Client: The target is an SsgA family sporulation/cell division regulator from Streptosporangiaceae.

Target sequence: MTSQVRTRLTLWNVDRPEEPIVATAVYSPADPYAMRLSFPGLGEPWTFARALLAEGLEEPVGDGDVRIAPAEAEDWIEIVLFSGQPRECRLFAPRDQVTSFVDRCFRLVPLGREDEWIDWDRQIALIRGVA

Starting binder: RRRISSRDFAALRQLMRNYRDGPNPEKRKALLKLLKIFVSDMEAAIEEDPSLEKDYGRIISIFRELIDILEAAQ

The two are predicted to dock like this:
Amino acid sequence: MTSQVRTRLTLWNVDRPEEPIVATAVYSPADPYAMRLSFPGLGEPWTFARALLAEGLEEPVGDGDVRIAPAEAEDWIEIVLFSGQPRECRLFAPRDQVTSFVDRCFRLVPLGREDEWIDWDRQIALIRGVA
Amino acid sequence: RRRISSRDFAALRQLMRNYRDGPNPEKRKALLKLLKIFVSDMEAAIEEDPSLEKDYGRIISIFRELIDILEAAQ
Repeated sequence: MTSQVRTRLTLWNVDRPEEPIVATAVYSPADPYAMRLSFPGLGEPWTFARALLAEGLEEPVGDGDVRIAPAEAEDWIEIVLFSGQPRECRLFAPRDQVTSFVDRCFRLVPLGREDEWIDWDRQIALIRGVA
Repeated sequence: RRRISSRDFAALRQLMRNYRDGPNPEKRKALLKLLKIFVSDMEAAIEEDPSLEKDYGRIISIFRELIDILEAAQ
């Protein structure tokens, strides 16, 4: 029995349209507000709010160096990494893959129920131990 | 009126992890400021719409305990 949502997202880089990138999107209730997007050959995943991905299905949104928006073509979602930096990377994902992942995440942990998955006594103890 | 978004909670959680992993006075001040904004915004929302007490009451209590801990460390 697993309590994670895991899927592969097919991403297309504007600069390399012939070579799709298959990234892995993971959501776990252990970190109920965030999701991770992992790329082959890179060590560190991108971590950002699951709500950013959900909101980006409907309108342009951003947080730090990540931006998500509906693409010009309605079947695509634009994901921009390193936004505003020289190595900015624009990726396009199929809307249905992103929508399916988002729906599965919110079915696993509904909006407004995220805090129920956080062991707040443990979090308080951890902060107290280093404060 | 204005509700605290899931993105805001994700940002708070990241700041808590950052503080835990490498505590310093600047991070403590930043974490305190964010916690107080959250509590203030949630209390204002409850005052405007009391039905939100069931949504925010528990988390306000938790955040106030965190505030107390961090203030005692200053």

Consultant: All structures and binding outcomes here are computed predictions, not laboratory measurements.

Client: Binder Ala73, in helix 3, rests against target Ala131. Should I expect A73L to boost binding?

Consultant: No, expect a decline. Leucine still meets Ala131, so the contacts don't explain the loss. The starting binder remains our reference, the best design so far.

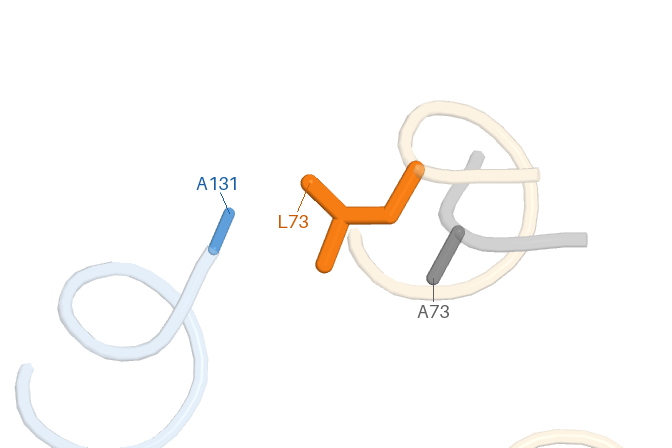
A73L beside target Ala131, with the old side chain gray, the new one orange and the target blue. Only one of the repeated predictions is pictured each time, with dashes for its possible hydrogen bonds; the text follows the consensus of the predictions, so the two can differ.

Client: Binder Tyr19, in helix 1, lies against target Ile127 and Val130. Y19L: keep or toss?

Consultant: Toss; predicted binding worsens sharply, and the candidate cannot be placed reliably on the target. This hydrophobic patch may need a broad aromatic ring.

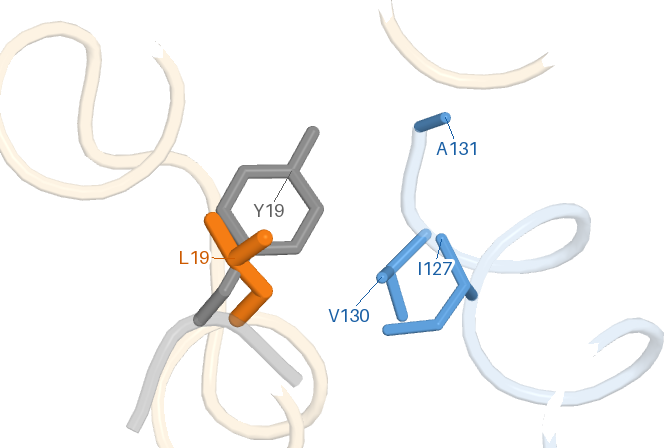
Y19L laid onto the earlier pose, with target Ile127, Val130 and Ala131.

Client: Binder Arg58, in helix 3, forms a salt bridge with target Asp115. Is my colleague right that R58E weakens binding?

Consultant: No, predicted binding is comparable. Glutamate finds no lasting partner, suggesting the bridge contributes little. The reference keeps arginine.

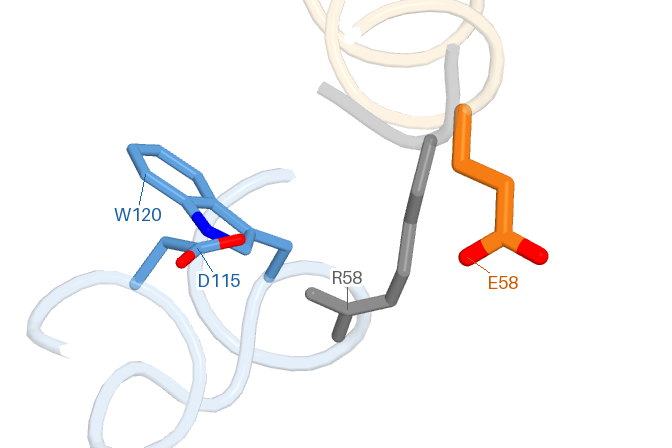
R58E with target Asp115 and Trp120.

Client: Binder Leu66, in helix 3, nestles against target Ile124 and Ile127. Should I expect a boost from L66A?

Consultant: No, expect a steep decline. No dependable binding arrangement emerges, probably because alanine's single methyl group leaves a hole between the hydrophobic surfaces. Leucine stays.

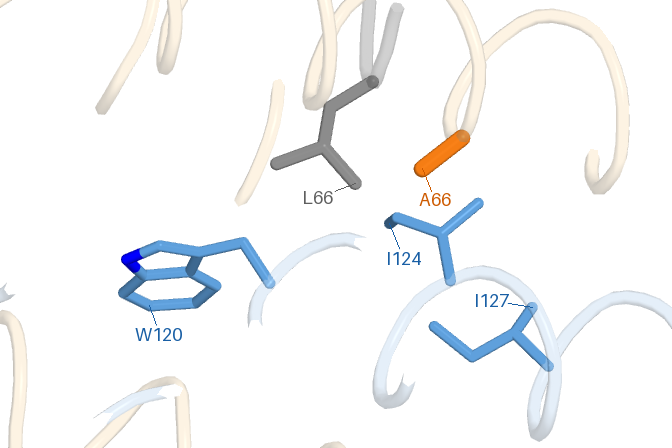
L66A with target Trp120, Ile124 and Ile127.

Client: Binder Arg20, in helix 1, leans on target Leu126. Keep or toss R20I?

Consultant: Keep; predicted binding improves, making this the reference. Isoleucine reaches both Leu126 and Ile127 on the target, and binder Arg13 gains a hydrogen bond to target Gln123. A branched hydrocarbon likely suits this greasy stretch better than a charged side chain.

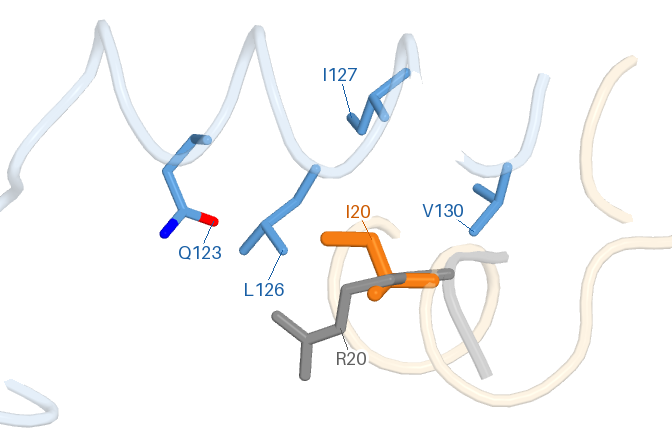
R20I with target Gln123, Leu126, Ile127 and Val130.

Client: Next come R7H, R13K and A73E together. Binder Arg7 touches target Ala51 and Leu52, pairs with Glu55 and hydrogen-bonds to the Gly62 backbone. Binder Arg13 meets target Tyr33, Ile118 and Gln123, and binder Ala73 meets target Ala131. Is binding poorer, as my colleague suspects?

Consultant: Yes, it is predicted to be, so the reference stands. His7 only grazes target Asp63, Lys13 pairs with target Asp31, and Glu73 still meets target Ala131. Binder Arg17 loses its own bridge to Asp31, among other shifts. Losing Arg7's network may matter, but no change is isolated.

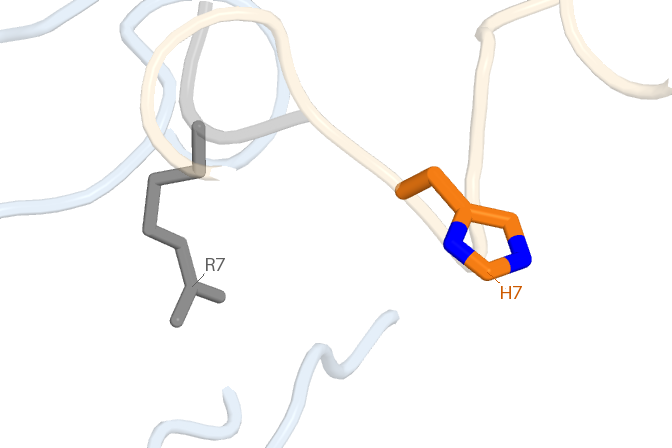
R7H, with the old binder laid onto the new pose.

Client: Binder Glu65, in helix 3, touches target Ile124 and forms a salt bridge with target Arg128. Should E65Q boost binding?

Consultant: No, expect much the same. Glutamine keeps the packing without the bridge, so the charge seems dispensable. The reference is unchanged.

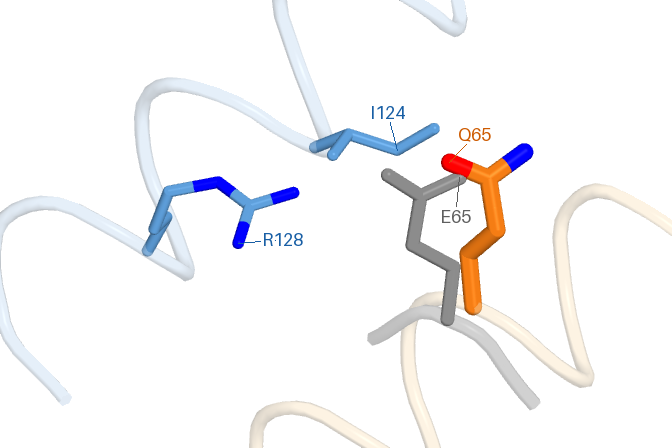
E65Q with target Ile124 and Arg128.

Client: Binder Phe9, in helix 1, sits against target Tyr33. F9L: keep or toss?

Consultant: Either; predicted binding is essentially unaffected. Leucine also reaches Tyr33, so a ring appears optional here. The reference retains phenylalanine.

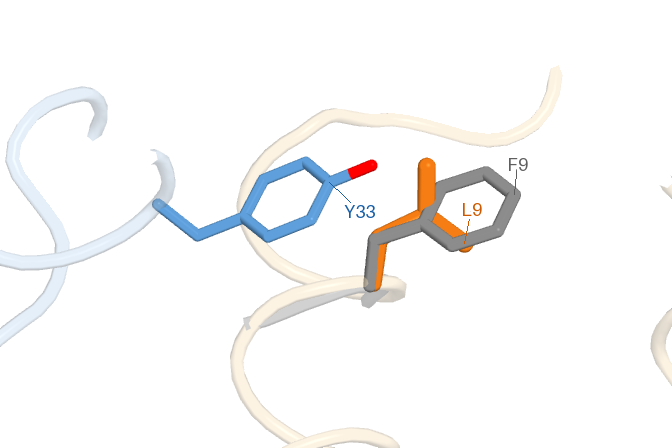
F9L with target Tyr33.

Client: Binder Ala10, in helix 1, contacts target Tyr33 and Ala49. My colleague thinks A10L binds more poorly. Your opinion?

Consultant: Modelled binding is comparable. Leucine meets target Ala34, Phe48 and Ala49, while binder Arg7 loses packing against target Ala51 and Glu55. Gains and losses may cancel. Alanine stays.

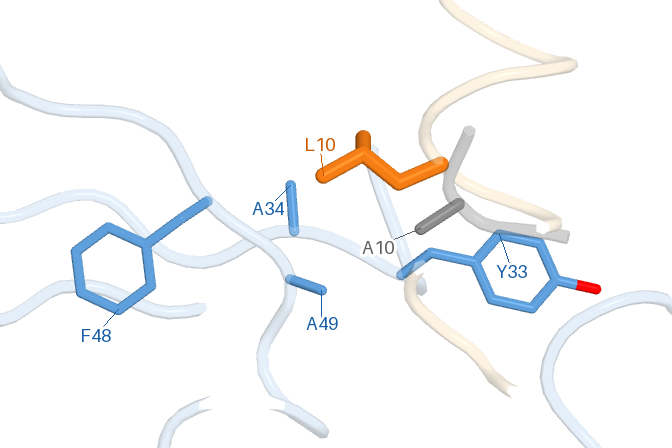
A10L with target Tyr33, Ala34, Phe48 and Ala49.

Client: Binder Ile59, in helix 3, presses against target Trp120. Should I expect I59M to help?

Consultant: Yes, a boost is predicted, and this becomes the reference. Methionine lies against target Asp115 instead. Its flexible, unbranched chain may fit more comfortably, though the contacts offer no clear explanation.

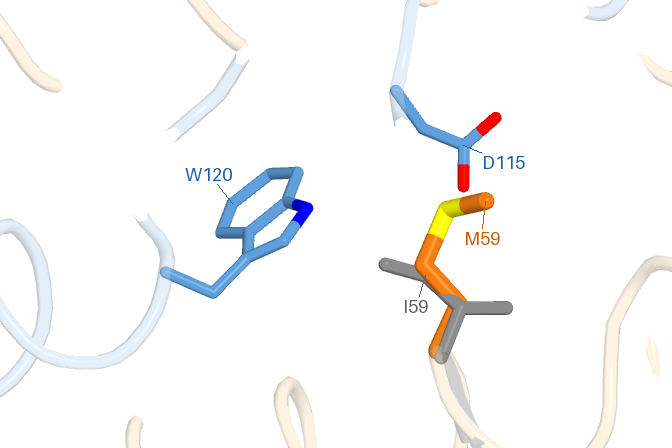
I59M with target Asp115 and Trp120.

Client: Binder Arg13 meets target Tyr33, Ile118 and Gln123, while binder Ile69 and Ala73 touch target Arg128 and Ala131, respectively. R13A, I69Y and A73L together: keep or toss?

Consultant: Toss; predicted binding worsens. Ala13 merely brushes target Tyr33, Tyr69 spans target Arg128 and Ala131, and Leu73 has no stable partner. Binder Met16, Glu65 and Leu70 lose contacts, though others gain some. A73L is unfavorable alone, but the other changes may share the blame.

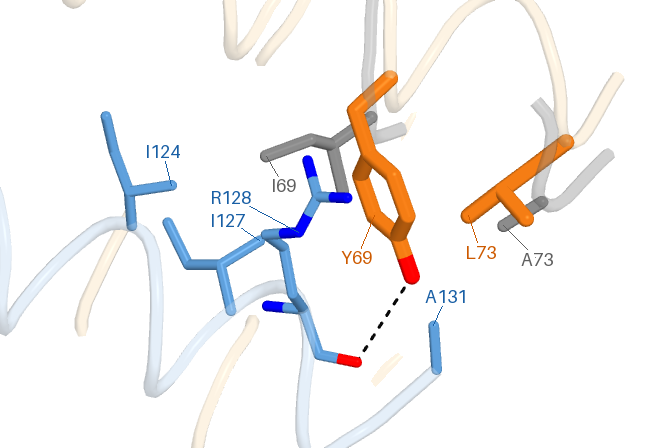
I69Y and A73L with target Ile124, Ile127, Arg128 and Ala131.

Client: Binder Arg13, in helix 1, lies along target Tyr33 and Ile118 and hydrogen-bonds to Gln123. Does R13M weaken binding, as my colleague believes?

Consultant: No, it is predicted to bind more strongly and becomes the reference. Methionine gives up the hydrogen bond, keeps both packing partners and adds target Trp120. This pocket seems to reward a long nonpolar side chain.

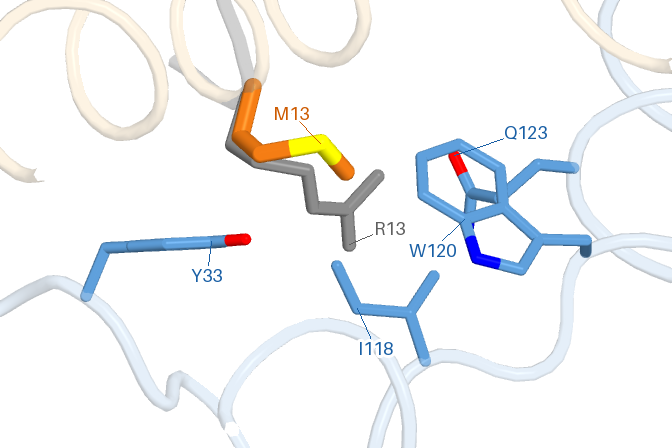
R13M with target Tyr33, Ile118, Trp120 and Gln123.

Client: Binder Ile62, in helix 3, touches target Trp120 and Ile124. Should I expect a gain from I62A?

Consultant: No, expect no real difference. Alanine retains only the Trp120 contact, so the extra bulk seems unnecessary. The reference stands.

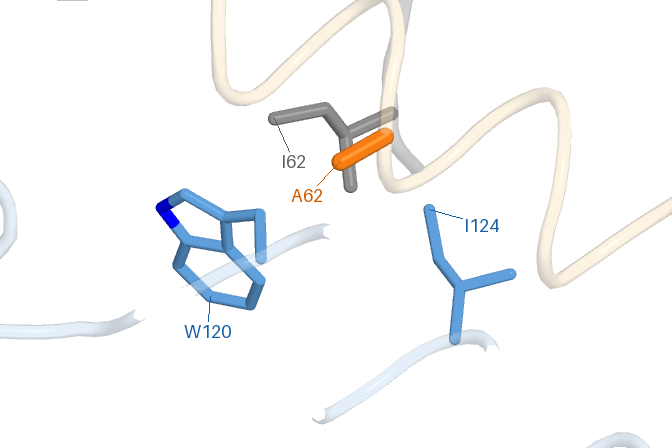
I62A with target Trp120 and Ile124.

Client: Binder Ser6, in helix 1, hydrogen-bonds to target Glu114. Binder Tyr19 covers target Ile127 and Val130, and binder Ile69 meets target Arg128. Keep or toss S6E, Y19F and I69L together?

Consultant: Either; predicted binding is similar, so the reference holds. Glu6 touches target Tyr33, Phe106 and Leu111 and pairs with target Arg50, but repulsion from nearby Glu114 may offset that. Phe19 keeps target Val130, and Leu69 keeps target Arg128.

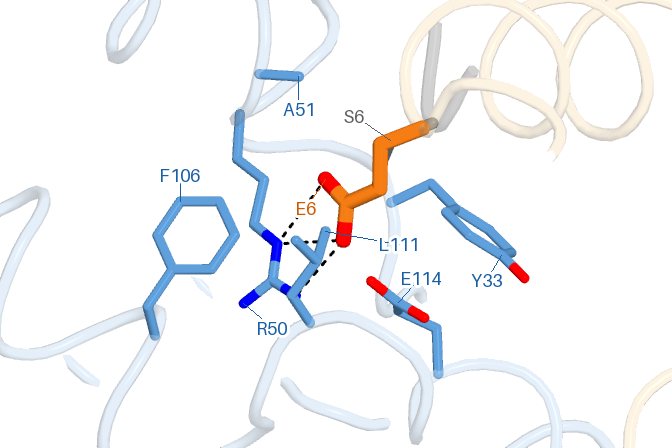
S6E with target Tyr33, Arg50, Phe106, Leu111 and Glu114.

Client: S6G, Y19I and I69M replace those same binder residues, with the same starting contacts. Is my colleague right to expect poorer binding?

Consultant: Yes, predicted binding is far poorer, and the candidate is dropped. Gly6 skims target Tyr33, Ala49 and Ala51, and Ile19 hardly reaches target Val130, although Met69 meets target Ile124, Ile127 and Arg128. Given Y19L, the missing ring is a plausible cause, though unproven in this combination.

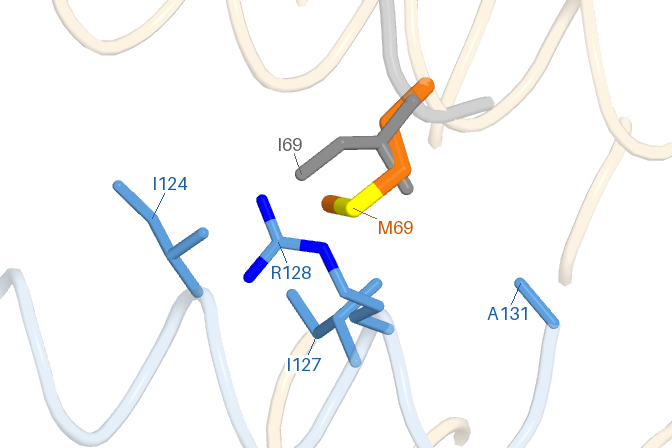
I69M with target Ile124, Ile127, Arg128 and Ala131.

Client: Binder Ser6 bonds to target Glu114, binder Asp55 in helix 3 has no regular partner, and binder Ile62 touches target Trp120 and Ile124. Should S6G, D55Q and I62A together boost binding?

Consultant: Yes, a boost is predicted, and all three enter the reference. Gln55 hydrogen-bonds to target Asp115 and the Gly112 backbone. Gly6 brushes target Tyr33 and Ala51, while Ala62 keeps target Trp120. A longer, neutral amide plausibly suits Asp115 better than another acid, but its contribution isn't isolated.

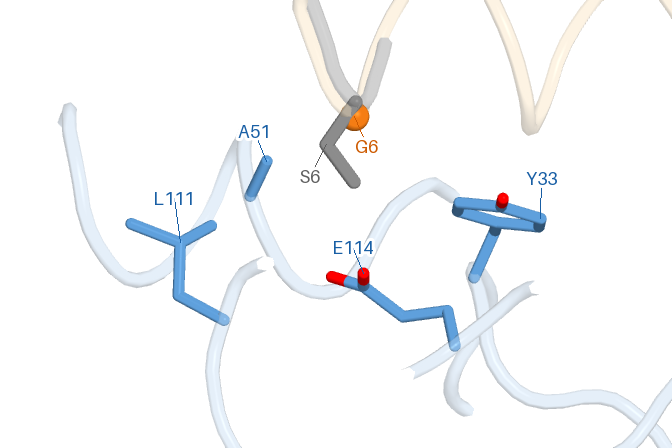
S6G with target Tyr33, Ala51, Leu111 and Glu114.

Client: Binder Leu66 sits against target Ile124 and Ile127. L66I: keep or toss?

Consultant: Either; computed binding is about level. Isoleucine keeps both partners, apparently supplying the bulk alanine lacks. Target Ile127 also gains binder Met16 as a contact and loses binder Tyr19. The reference keeps leucine.

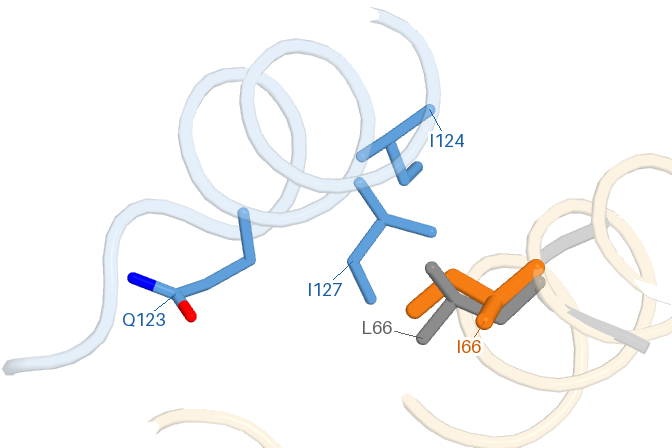
L66I with target Gln123, Ile124 and Ile127.

Client: Binder Arg7 engages target Ala49, Ala51, Leu52, Glu55 and Gly62. Binder Met59 now touches target Asp115 and Trp120, and binder Leu70 meets target Ile127. My colleague expects R7A, M59Q and L70M together to weaken binding. Do you agree?

Consultant: Yes, the predictions side with your colleague, so none is kept. Ala7 only grazes target Ala49 and Ala51, and binder Gln55 loses its hydrogen bonds. Gln59 and Met70 preserve their packing, with Gln59 adding a hydrogen bond to target Tyr33. The lost polar links may outweigh that gain, but the changes' effects can't be separated.

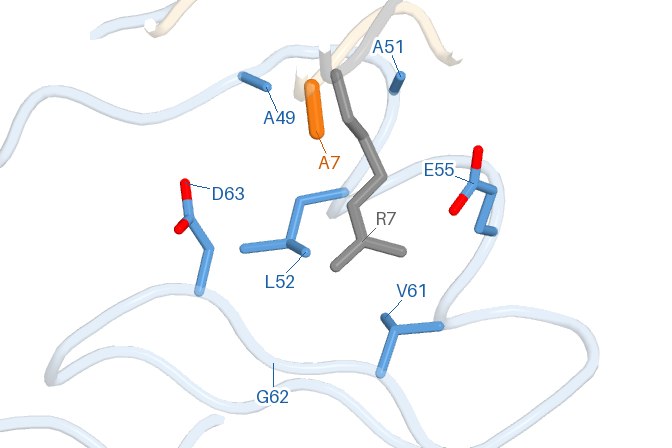
R7A with target Ala49, Ala51, Leu52, Glu55 and Gly62.

Client: Binder Pro25, in helix 2, makes no persistent contact with the target. Should I expect P25E to boost binding?

Consultant: No, expect little difference, probably because glutamate also stays off the interface. Binder Arg17 ends up near the similarly charged target Arg36, without evident cost. Proline stays.

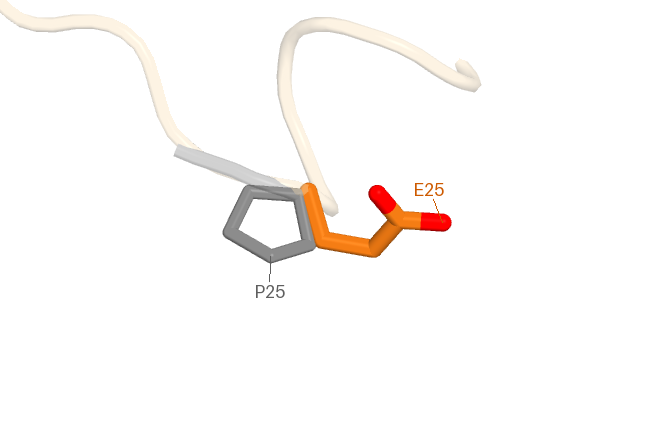
Close-up of P25E in the binder.

Client: Which design comes out best overall?

Consultant: The reference carrying S6G, R13M, R20I, D55Q, I59M and I62A. It is predicted to bind far better than the start, with a confidently modelled interface.

Final binder: RRRISGRDFAALMQLMRNYIDGPNPEKRKALLKLLKIFVSDMEAAIEEDPSLEKQYGRMISAFRELIDILEAAQ

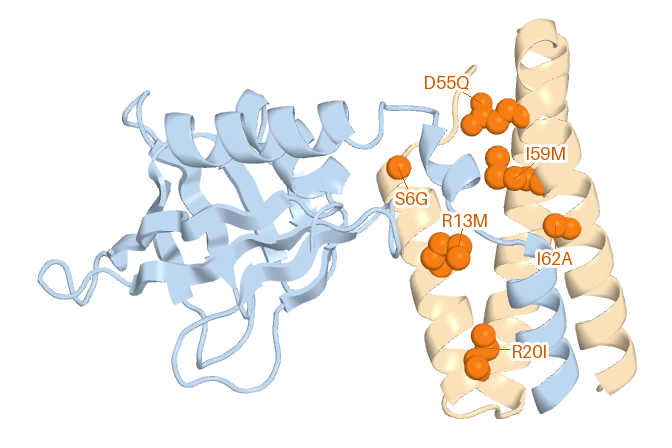
The final complex, with the target pale blue, the binder pale orange and side chains that differ from the start as orange spheres.

Client: So what does this target want from a binder?

Consultant: The predictions favor a hydrophobic face, built from binder helices 1 and 3, against target Trp120, Ile124, Leu126, Ile127 and Val130. Its clearest needs are an aromatic ring at binder position 19 and leucine or isoleucine at 66. Methionine at 13 and isoleucine at 20 each outperform arginine, and methionine is preferred to isoleucine at 59.

Around that face, they favor binder Arg7 reaching target Glu55 and Gly62, and binder Gln55 reaching target Gly112 and Asp115, though that evidence comes from combined changes. The salt bridges from binder positions 58 and 65 each appear dispensable, and positions 9, 10, 25 and 62 tolerate the substitutions tried.

For predicted binding, avoid above all an aliphatic residue at binder position 19 or a small one at 66. Leucine at 73 is also unfavorable, and replacing Arg7 calls for caution.